The target was a bacterial B12-binding domain-containing protein. Its site combined an arginine-bearing helix, a neighbouring strand and several largely polar loops, and the binder was an antibody Fv.

Target sequence: MRPLRVLIGTLGLDQHEVGAIAVARQLRDAGMEVVYLGRFNLPPAIVKAAVDETVDVIGLSCHSWEYLYYVDELLGLLRERGLDIPVVLGGSVITAADARALEAKGVAATFGPTTVAEEIPEAIRRLGAARAG

Starting Fv: VH: QVQLVQSGAEVKKPGASVKVSCKASGYNFLDIVIHWVRQAPGQGLEWMGETNIDFDVTTYNEKFKGKATMTRDTSTSTAYMELSSLRSEDTAVYYCTISGYDSYALRYWGQGTLVTVSS VL: DIVMTQTPLSLSVTPGQPASISCRSSQSLVDSDGDNDLEWYLQKPGQSPKLLIYKASNRFSGVPDRFSGSGSGTGFTLKISRVEAEDVGVYYCFQTIAEPMTFGGGTKLEIK

Structures and binding changes were computed, not measured, and reflect a model's assessment of each interface. Antibody residues carry H: for the heavy chain or L: for the light, and target residues have no prefix. Numbering is sequential along each chain.

At the start, H:F55 lay against the helix and strand, while H:D31 paired with R25 and H:D54 with R25 and R28. H:E50 and L:E99 formed salt bridges to R39, and CDR-L1 gathered around H16. This Fv was the first baseline, the best design so far, on which mutations were made.

Introducing H:D31P/H:E50L/H:N52V brought a large decline in predicted binding. H:D31 and H:E50 had paired with R25 and R39, and H:N52 had grazed E17, I21 and Y36. The variant could not be placed reliably on the target. Removing the acidic partners of the arginines was a plausible cause, but the mutations could not be judged separately.

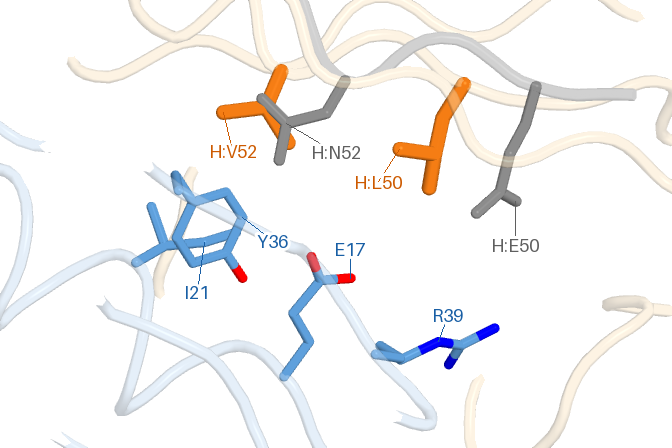
H:N52V and H:E50L near E17, I21, Y36 and R39, with old side chains in gray, new ones in orange and target residues in blue. Throughout, dashed lines are the polar contacts of just the one model drawn; some don't hold up in repeat predictions, and the text doesn't count them.

With H:N52P alone in place, modelled binding was far weaker than for the baseline. The asparagine had made only glancing contacts, yet the variant had no dependable binding orientation. Proline restricts the backbone and lacks an amide hydrogen, so it may have distorted CDR-H2, the loop that also carried H:D54 and H:F55.

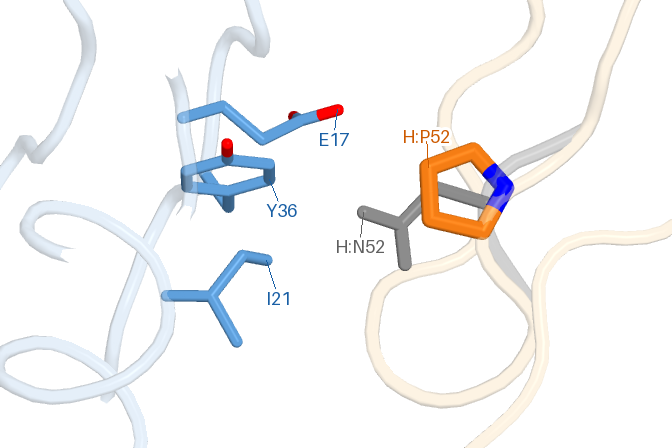
H:N52P beside E17, I21 and Y36.

Following H:F55Y/H:Y101K/L:D31L, the target was predicted to be bound much worse than by the baseline. H:F55 had rested on I21, A24, R25, R28, V34 and Y36, H:Y101 on I21, and L:D31 on H16. No trustworthy complex emerged. A lysine near nonpolar I21 and a positively charged helix seemed a poor match, although either other mutation could have contributed.

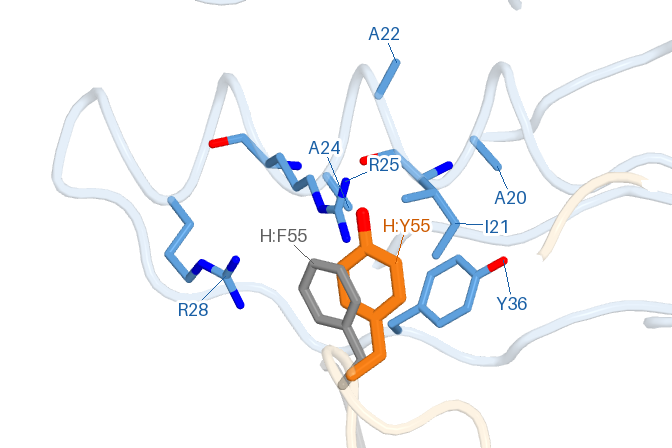
H:F55Y laid onto the baseline pose, among I21, A24, R25, R28 and Y36.

Introducing H:Y101F/L:D37L improved predicted binding, and this design became the baseline. In CDR-H3, H:F101 kept the contact with I21 without the hydroxyl. In CDR-L1, L:L37 settled against Q15, which the aspartate had scarcely reached. Elsewhere, L:D31 gained a hydrogen bond to H16 and L:S32 to the H63 backbone, while H:F55 drew away from I21 and V34. A closer light-chain fit may have helped, but neither mutation could be credited alone.

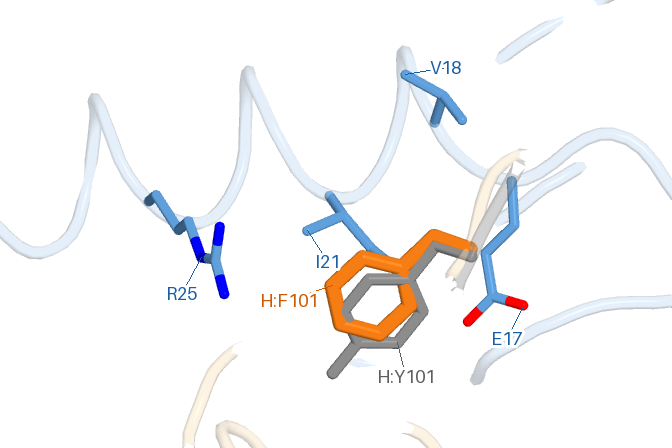
H:Y101F with E17, V18, I21 and R25.

With H:F55E in place, computed binding was far weaker than for the baseline, and the position of the Fv became uncertain. The phenyl ring had covered A24, R25, R28 and Y36. Glutamate might seem a natural partner for arginines, but their side chains also offer surfaces for packing, and a charge apparently could not replace the broad ring.

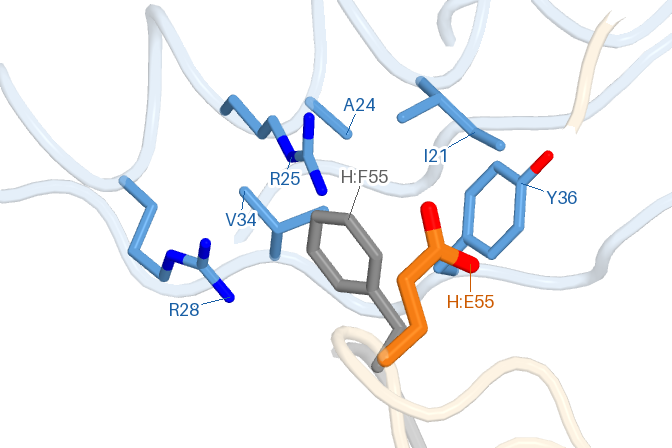
H:F55E laid onto the baseline pose, facing A24, R25, R28 and Y36.

Following H:F55Y/L:D31E/L:S32M, the target was expected to be held far less well. H:Y55 still lay against helix and strand, and added hydrogen bonds to R28 and the backbone of A24 and R25. However, L:E31 kept its bond to H16 but not to Q15, and L:M32 gave up the bond to the H63 backbone. L:D33 also lost its bond to H16, and L:L37 its packing with Q15. The losses along CDR-L1 may have outweighed the new bonds, though the tyrosine's own effect was not isolated.

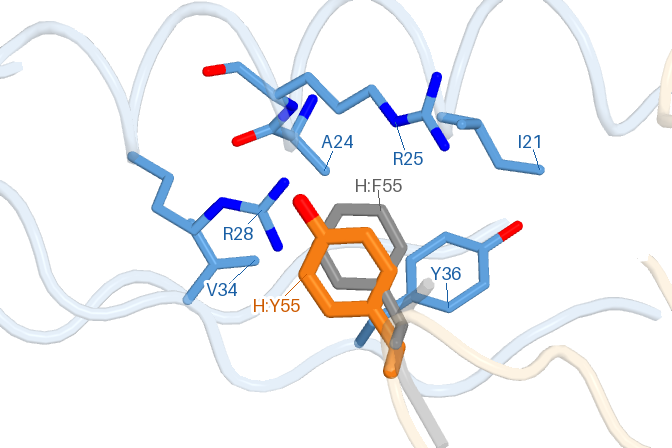
H:F55Y among A24, R25, R28, V34 and Y36.

Introducing H:D54K/H:V57L/L:E99L produced a steep fall in predicted binding. H:D54 had paired with R25 and R28, H:V57 had leaned on Y36, and L:E99 had engaged R39 and F40. Without a reliable complex, the new contacts were unknown. Charge reversal beside the helix arginines was the most obvious suspect.

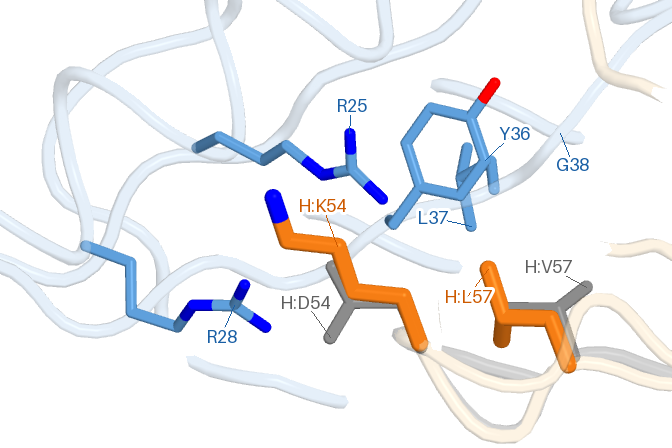
H:V57L and H:D54K laid onto the baseline pose, near R25, R28 and Y36.

With H:N52L in place, modelled binding was stronger than for the baseline, and the mutation was carried forward. Leucine packed against I21 and Y36, which asparagine had only brushed, and H:F55 regained V34. It probably filled a nonpolar gap between helix and strand while sparing the backbone the constraint of proline. The earlier valine, tried only with other mutations, said little about this position.

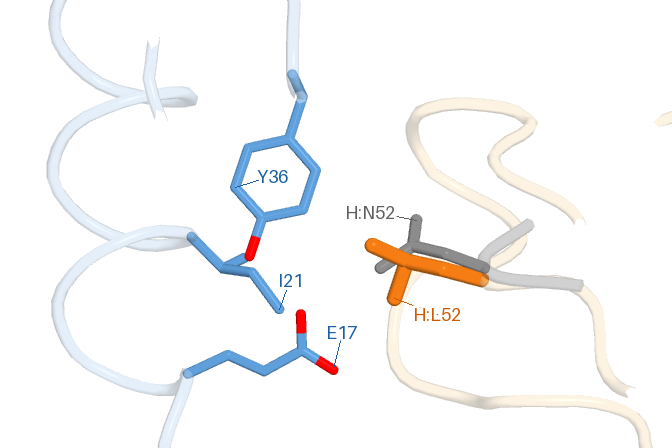
H:N52L beside E17, I21 and Y36.

Following H:F101N/L:S32K/L:E99F, the target was predicted to be bound far worse than by the baseline. The mutations removed a ring lying on E17, V18 and I21, a serine bonded to H16 and the H63 backbone, and an acidic partner of R39. No credible pose remained, so lost packing on the helix and crowding by the lysine were only possible explanations.

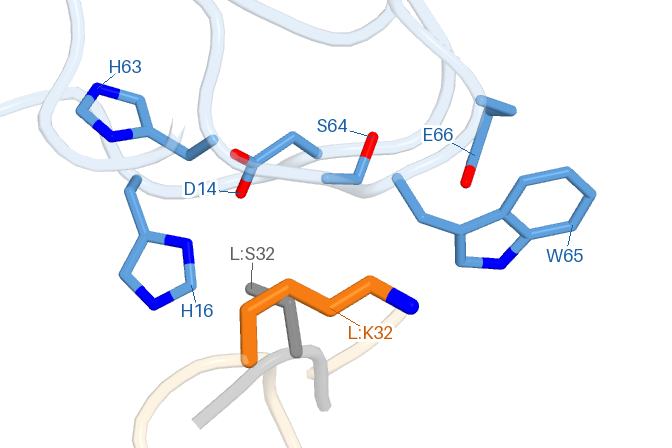
L:S32K near D14, H16, H63 and S64.

Introducing H:D54T led to a large drop in computed binding. Threonine still hydrogen-bonded to R28, but the salt bridges to R25 and R28 were gone. CDR-H3 loosened too, as H:F101 lost its packing with E17 and V18, and H:Y104 with E17. This single mutation suggested that the position needed a negative charge, for which neutral hydrogen bonds were a poor substitute.

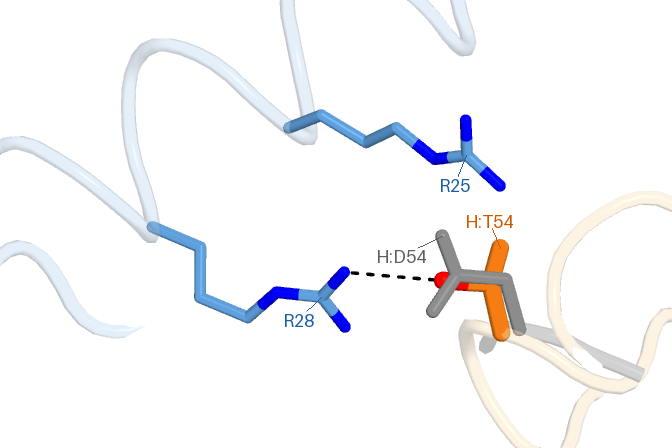
H:D54T facing R25 and R28.

With H:T58P/L:L37N/L:P100T in place, predicted binding was about the same as for the baseline, which was retained. L:N37 exchanged packing against Q15 for a hydrogen bond, hinting that this glutamine could accept either kind of partner. H:58 and L:100 had no lasting contact with the target before or after. The salt bridge from L:E99 to R39 disappeared without an evident net cost.

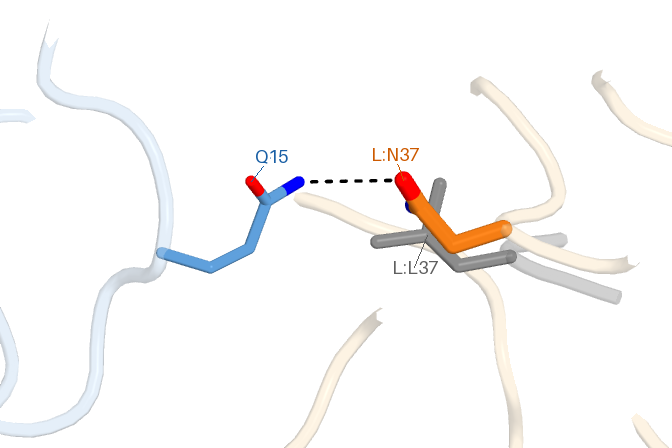
L:L37N next to Q15.

Following L:I97V/L:A98S/L:P100T, all in CDR-L3, the target was expected to be bound better, and this design became the baseline. Like their predecessors, L:V97 only skimmed Q15 and F40, L:S98 skimmed F40, and L:T100 made no consistent contact. Elsewhere, L:S32 gained a hydrogen bond to D14, and L:E99 again lost its salt bridge. The mutated residues' contacts did not explain the gain, which may have come from a small shift of the light-chain loops.

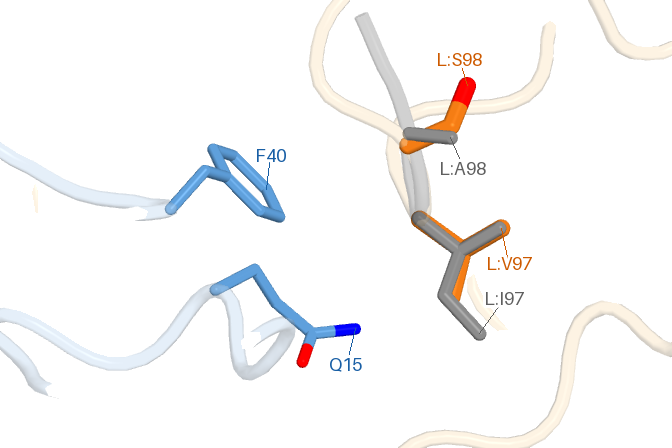
L:I97V and L:A98S with Q15 and F40.

Introducing L:S32H gave no real shift in modelled binding, and the serine was kept. Histidine surrendered the hydrogen bonds to D14 and H16 and rested against S64 instead. Either the new packing compensated, or those bonds had contributed little.

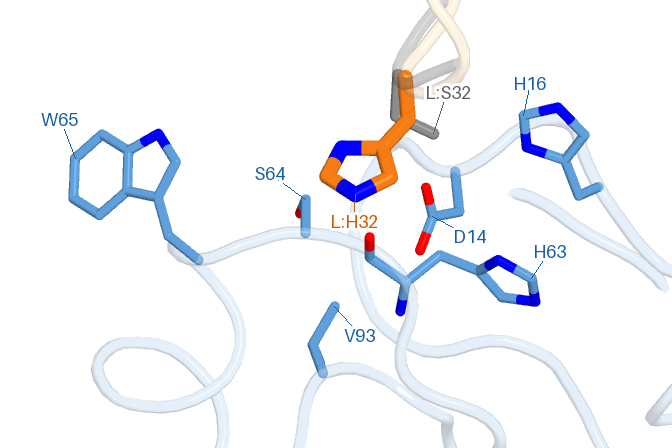
L:S32H among D14, H16, H63 and S64.

With H:D102S/H:Y104S/L:D33G in place, predicted binding was far weaker than for the baseline. H:Y104 had supplied both packing and hydrogen bonds to E17 and R39, whereas serine hardly reached R39. L:G33 lost the aspartate's hold on H16, and H:102 remained at the fringe of V18. H:F101 also withdrew from E17 and V18. An unfavourable approach of H:E50 to E17 was relieved, but this apparently could not offset the lost contacts.

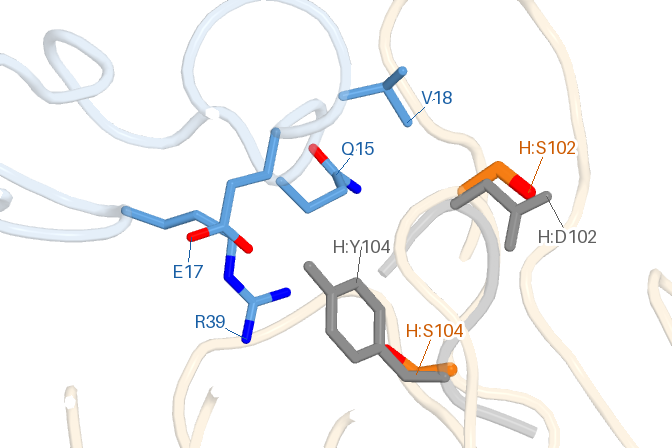
H:Y104S and H:D102S near Q15, E17, V18 and R39.

The best design overall carried H:N52L/H:Y101F/L:D37L/L:I97V/L:A98S/L:P100T. It was predicted to bind far better than the starting Fv, with a confidently modelled interface.

Final Fv: VH: QVQLVQSGAEVKKPGASVKVSCKASGYNFLDIVIHWVRQAPGQGLEWMGETLIDFDVTTYNEKFKGKATMTRDTSTSTAYMELSSLRSEDTAVYYCTISGFDSYALRYWGQGTLVTVSS VL: DIVMTQTPLSLSVTPGQPASISCRSSQSLVDSDGDNLLEWYLQKPGQSPKLLIYKASNRFSGVPDRFSGSGSGTGFTLKISRVEAEDVGVYYCFQTVSETMTFGGGTKLEIK

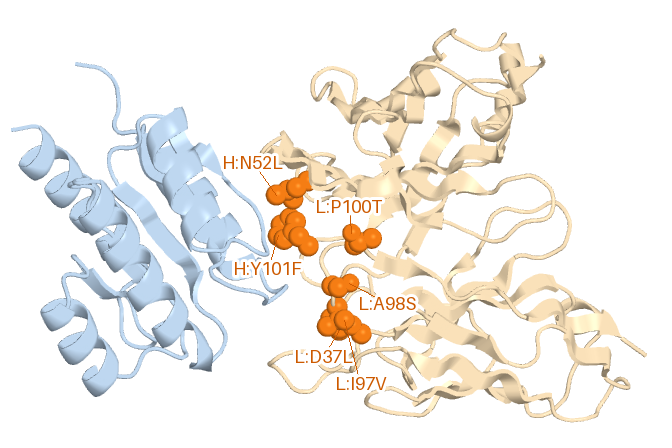
The whole final complex, with the target in pale blue, the binder in pale orange and side chains that differ from the start as orange spheres.

The predictions favoured a binder that covered the helix and strand with nonpolar side chains and met the arginines with acids. The clearest evidence lay in CDR-H2: leucine at H:52 against I21 and Y36, aspartate at H:54 for R25 and R28, and phenylalanine at H:55 across helix and strand. Combined mutations gave less direct support to aromatic rings at H:101 and H:104, acids at H:31 and H:50, and short polar residues in CDR-L1 around H16. Parts of the light chain appeared more permissive, accepting serine or histidine at L:32, leucine or asparagine at L:37, and the loss of the L:E99 salt bridge. The predictions argued against proline at H:52, removing the charge at H:54 and trading the H:55 ring for an acid, and more tentatively against lysine near the helix arginines or small polar residues in place of the CDR-H3 rings.